The starting design was a nanobody that lay across a helix and the neighbouring loops of a DUF6566 domain-containing protein from Burkholderia, touching it with all three CDRs. The structures here are models, and every verdict on binding is a prediction computed from them, not a measurement.

Target sequence: MHERIECHFDEFDGCEIIVESVQPAPGSTWMANVRVRKDGVESPRRYDFDTEYETSEEAKRAGFEIGRAIVRDINR

Starting nanobody: QLQLVESGGGLVQAGGSMRLSCAASGSISYYPMGWHRQAPGKQRELVAAILLSSTRYDDSVKGRFTISRDNTKNTVYLQMNSLKVEDTAVYYCAREGVFPGLKTYWGQGTQVTVSS

In the middle of the site, CDR2 set L51, L52 and S54 against a surface formed by target F49, E65, I66, A69 and I70. Binder T55, R56 and Y57 hydrogen-bonded along the target loop from R46 to T51, and framework K62 formed a salt bridge with target D50. CDR1 placed Y31 on target D73 and R76. From CDR3, E96 and V98 met target Y47, while F99, P100 and L102 covered the region around target V41 and I74.

The first mutant, F99Y in the binder's CDR3, was predicted to impair binding. The phenylalanine had nestled among target V36, K38, V41, E42, S43 and I74, and the tyrosine version could not be placed reliably. The added hydroxyl may have been hard to accommodate there.

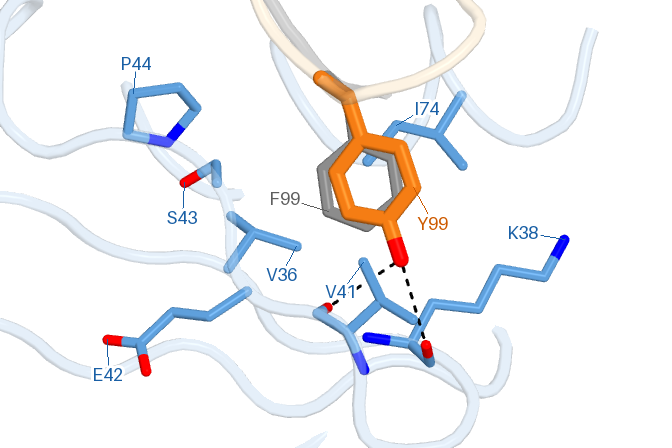
Binder change F99Y, with the old side chain in gray, the new one in orange, and target residues including V36, K38, V41 and I74 in blue. Throughout, dashed lines are the polar contacts of just the one model drawn; the text counts only contacts that most of the models share.

With E96W, predicted binding was far weaker than for the start. The glutamate had lain against target Y47 and hydrogen-bonded to it. Tryptophan is much larger and lacks the acceptor oxygens, either of which could have mattered, but there was no dependable model of the complex to check.

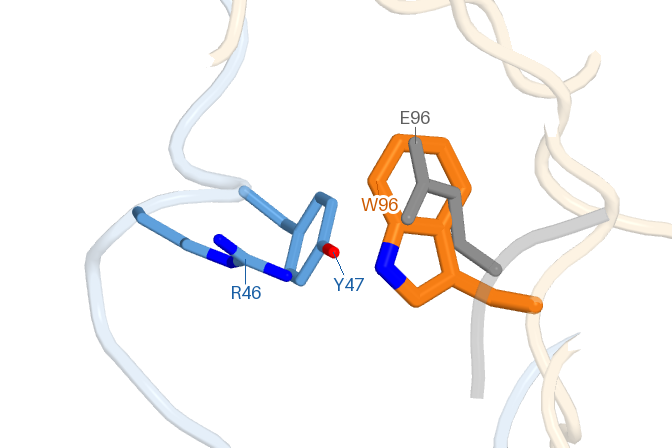
E96W laid onto the earlier design's pose, beside target R46 and Y47.

L52V was also predicted to impair binding severely. The leucine had rested on target E65 in the helix, and the mutant had no convincing bound position. A shorter side chain that branches next to the backbone probably could not reach the helix in the same way.

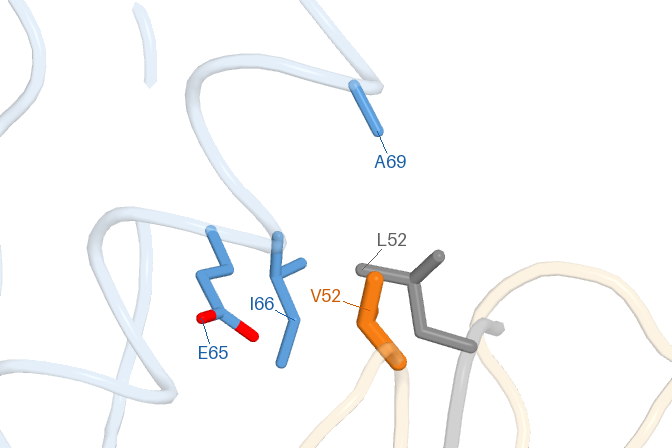
L52V with target E65, I66 and A69.

Changing the binder's alanine in A49F made predicted binding much weaker. Its methyl group had only grazed the target's own F49, and with the ring added the docking became uncertain. I suspect there was too little room, as a light contact need not mean an empty cavity.

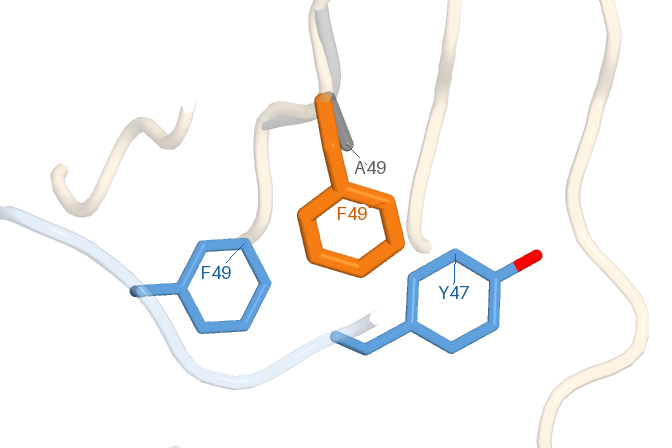
Binder A49F overlaid on the earlier pose, with target Y47 and F49.

Y31R and L51D, made together, were predicted to impair binding greatly. The tyrosine had leaned on target D73 and R76, hydrogen-bonding to the latter, and the leucine had covered target F49, A69 and I70. No trustworthy arrangement emerged for the mutant. A carboxylate on that hydrophobic patch is a likely cost, though it cannot be separated from the loss of the tyrosine.

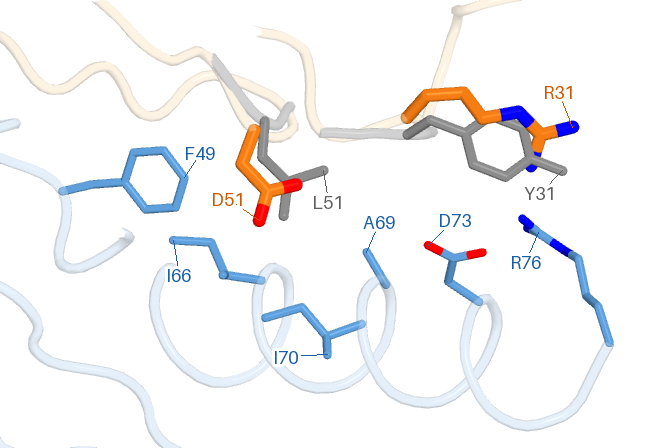
Y31R and L51D on the earlier pose, facing target F49, I66, A69, I70, D73 and R76.

E96L left predicted binding far weaker, again without a reliable complex. Leucine is close to glutamate in size, so bulk alone seemed a poor explanation at this position. Both replacements had removed the charge and the group that hydrogen-bonded to target Y47.

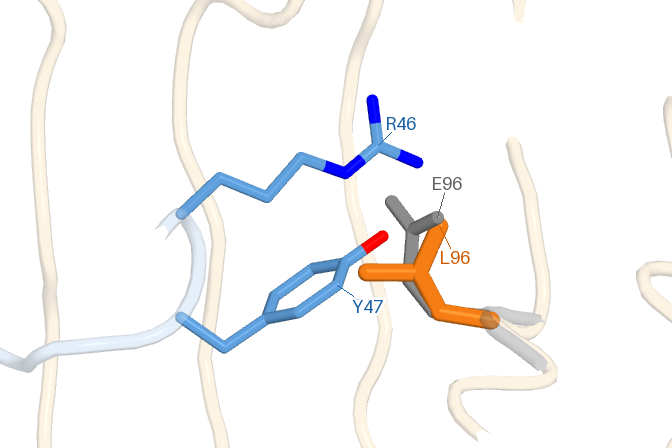
E96L superimposed on the earlier pose, near target R46 and Y47.

Y30D, in CDR1, was predicted to improve binding, and this mutant became the best design so far. The tyrosine had only brushed target A69, and the aspartate made similarly faint contact with A69 and R76. Elsewhere, binder A49 settled against target Y47. These contacts explain little, although an acid near the target's arginine could have been electrostatically favorable.

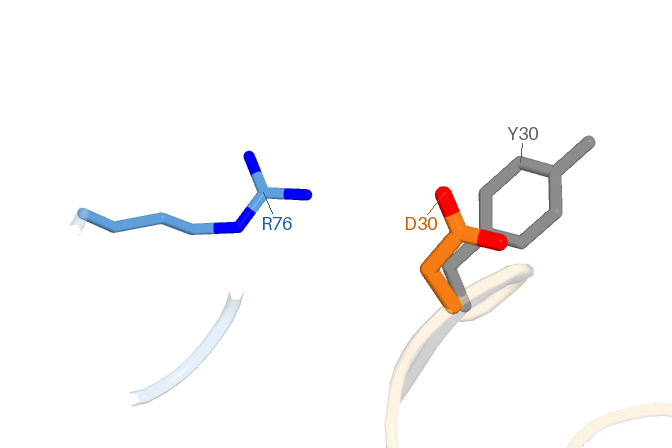
Y30D beside target R76.

On that background, R56L gave much weaker predicted binding. The arginine had hydrogen-bonded to the backbone of target R46 and D48 while lying along F49 and D50. The mutant's placement was unresolved, but a branched, uncharged side chain seems a poor match for a loop offering backbone carbonyls and aspartates.

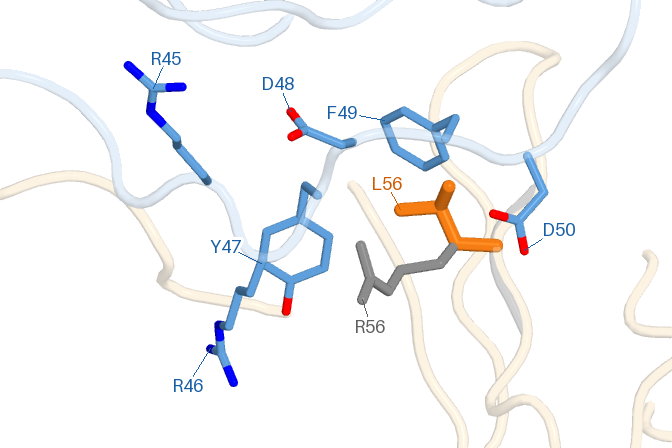
R56L laid onto the earlier pose, along target residues R45 to D50.

Combining L51V with E96W was predicted to impair binding heavily. Binder L51 had been touching target F49, I66 and A69, and E96 still had its hydrogen bond to target Y47. The mutant could not be docked with any certainty. Since E96W had been very damaging alone, this said little about the valine.

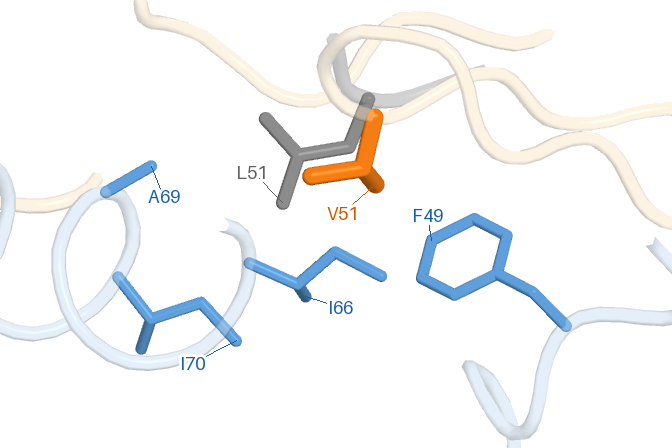
L51V on the earlier pose, with target F49, I66, A69 and I70.

Predicted binding was stronger with S54A, which was carried forward alongside Y30D. The serine had contacted target F49 and I66 and hydrogen-bonded to Y53. Alanine gave up that bond and kept the packing. In such hydrophobic surroundings, the hydrogen bond may not have repaid the cost of stripping water from the hydroxyl.

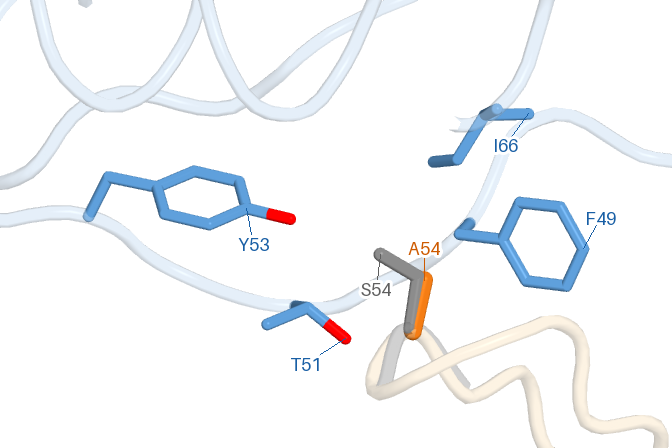
S54A among target F49, T51, Y53 and I66.

The next mutant paired P32L with R56K and was predicted to improve binding, so both changes joined the best design so far. The proline had scarcely reached target D73, whereas the leucine lay against the rings of target Y47 and F49. The lysine stayed on target F49 and D50 but lost the arginine's backbone hydrogen bonds and its packing against R46. Elsewhere, binder D30 gained a salt bridge to target R72, L52 reached target A69, and V98 picked up target D73 as L102 let go of it. Covering the aromatic rings is an attractive explanation, but neither change was tested alone. The arginine's hydrogen bonds were evidently dispensable in this setting, so what R56L lacked may have been length and positive charge.

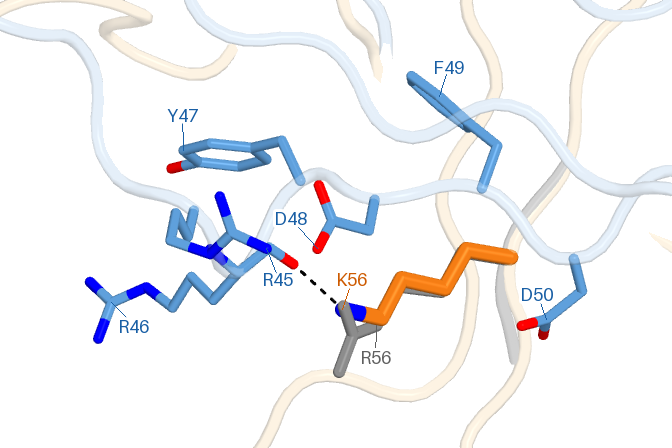
R56K alongside the target loop from R45 to D50.

Against this new background, L52K with K56G made predicted binding far weaker. Binder L52 had spanned target E65, I66 and A69, and the lysine replacing it brought a positive charge close to target R72. The salt bridge between that arginine and binder D30 disappeared. Glycine at 56 kept only a trace of the contact with target F49 and D50. Repulsion and lost packing could both have contributed.

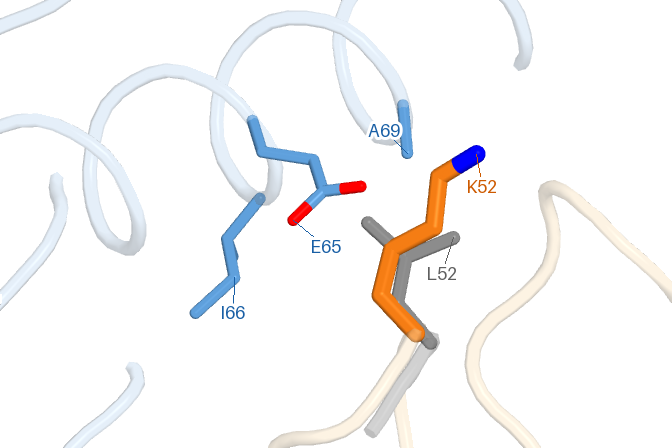
L52K facing target E65, I66 and A69.

E96Y was predicted to impair binding. By now the glutamate no longer bonded to target Y47 and merely skimmed D73, as did the tyrosine. Binder K56 came off target F49, while binder D30 and L102 gained contact with target A69 and D73, respectively. The local contacts do not account for the result, and they suggest that glutamate's value went beyond its earlier hydrogen bond, perhaps to supporting the shape of CDR3.

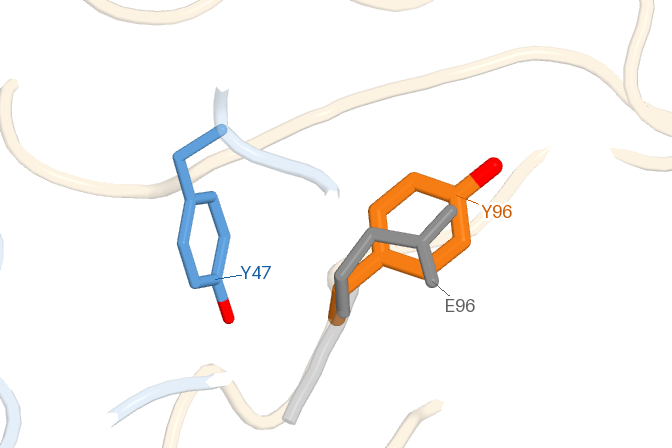
E96Y near target Y47.

Predicted binding was much weaker when L32D and G97H were introduced together. The leucine had been lying on target Y47 and F49, and the glycine had no consistent partner on the target. The mutant yielded no credible binding geometry. Aspartate would be a poor cover for those rings, and histidine might have distorted CDR3, but their separate effects are unknown.

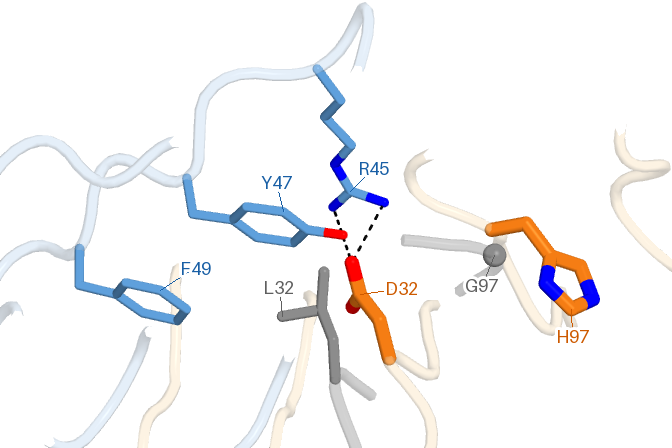
L32D and G97H with target R45, Y47 and F49.

L51V, this time alone, was predicted to impair binding. The leucine had bridged target F49, I66 and I70, while valine held F49 and I66 but fell short of I70. Binder K56 also lost its packing against target D50. As at position 52, leucine's extra reach appeared to matter.

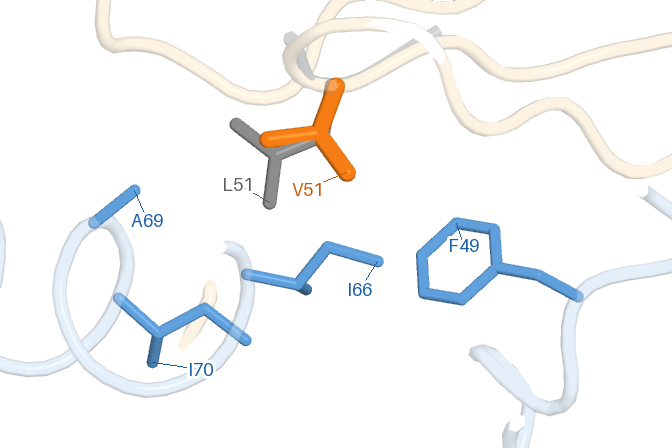
L51V against target F49, I66, A69 and I70.

F99R gave weaker predicted binding than the best design so far. The ring had touched target K38, V41, E42, S43 and I74, of which arginine retained only I74, and binder P100 shifted from target V41 to P44. Taken with F99Y, this suggested a niche that prefers a wholly nonpolar ring, despite the charged residues around it.

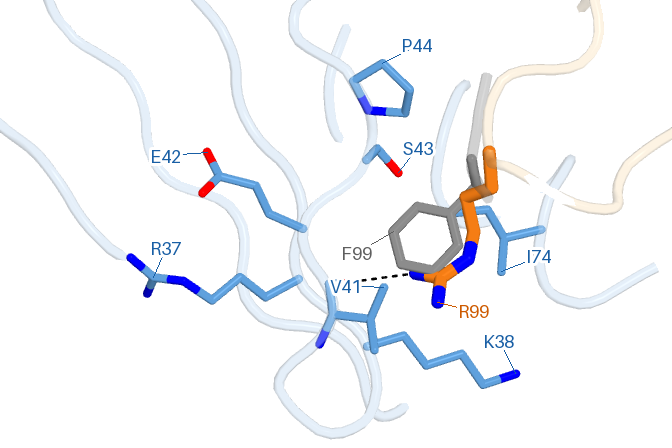
F99R amid target K38, V41, E42, S43, P44 and I74.

Enlarging a CDR2 side chain with L51F was predicted to impair binding. Phenylalanine kept the leucine's contacts with target F49, I66 and I70 and added A69. However, binder L52 lost target A69, A54 lost target I66, and D30 lost its salt bridge to target R72. The ring seems to have made room for itself at its neighbours' expense.

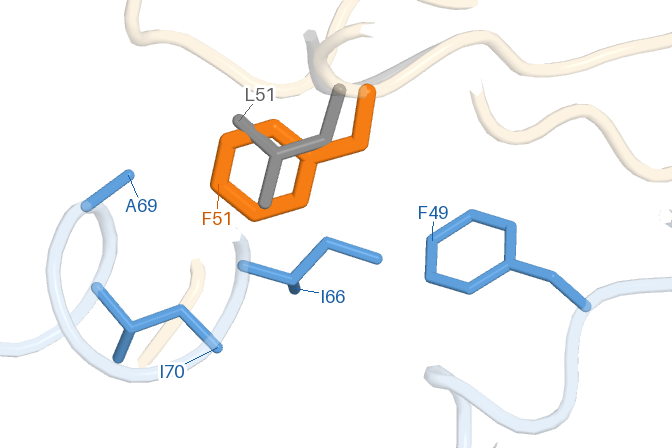
L51F next to target F49, I66, A69 and I70.

The best design overall carried Y30D, P32L, S54A and R56K. Its predicted binding was far stronger than that of the start, and its interface was modelled with confidence, with binder D30 paired with both R72 and R76 of the target.

Final nanobody: QLQLVESGGGLVQAGGSMRLSCAASGSISDYLMGWHRQAPGKQRELVAAILLSATKYDDSVKGRFTISRDNTKNTVYLQMNSLKVEDTAVYYCAREGVFPGLKTYWGQGTQVTVSS

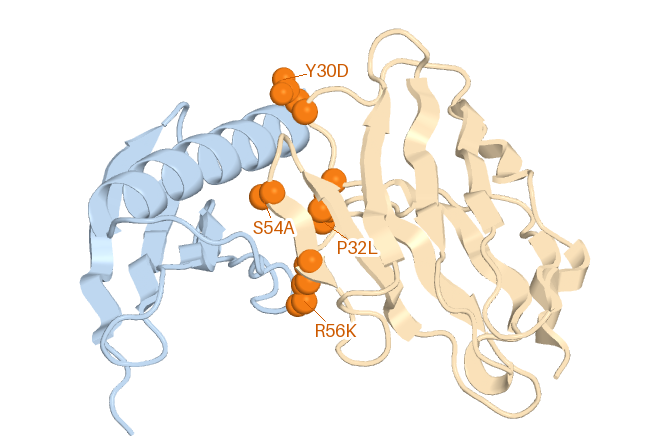
The whole final complex, with the target in pale blue, the binder in pale orange and the side chains that differ from the start as orange spheres.

For this target, the predictions favor closely fitted hydrophobic side chains over its Y47, F49, I66, A69 and I70. On the binder, that means leucines at 51 and 52, small alanines at 49 and 54, and probably leucine at 32, which was only introduced together with lysine at 56. Phenylalanine at binder 99 suits the separate niche between target V41 and I74.

Around that core they favor complementary charge: aspartate at binder 30 near target R72 and R76, and a long, basic side chain at 56 near target D50. Glutamate was preferred to every alternative tried at binder 96, for reasons the contacts leave open. Binder Y31, K62 and the backbone of T55 and Y57 made the same contacts at the end as at the start, though none was tested individually. The predictions argue against shortening the leucines at 51 and 52, adding a ring at 49 or 51, or making 99 more polar. With less certainty, since the evidence came from paired changes, they also argue against putting a charge at 32, 51 or 52.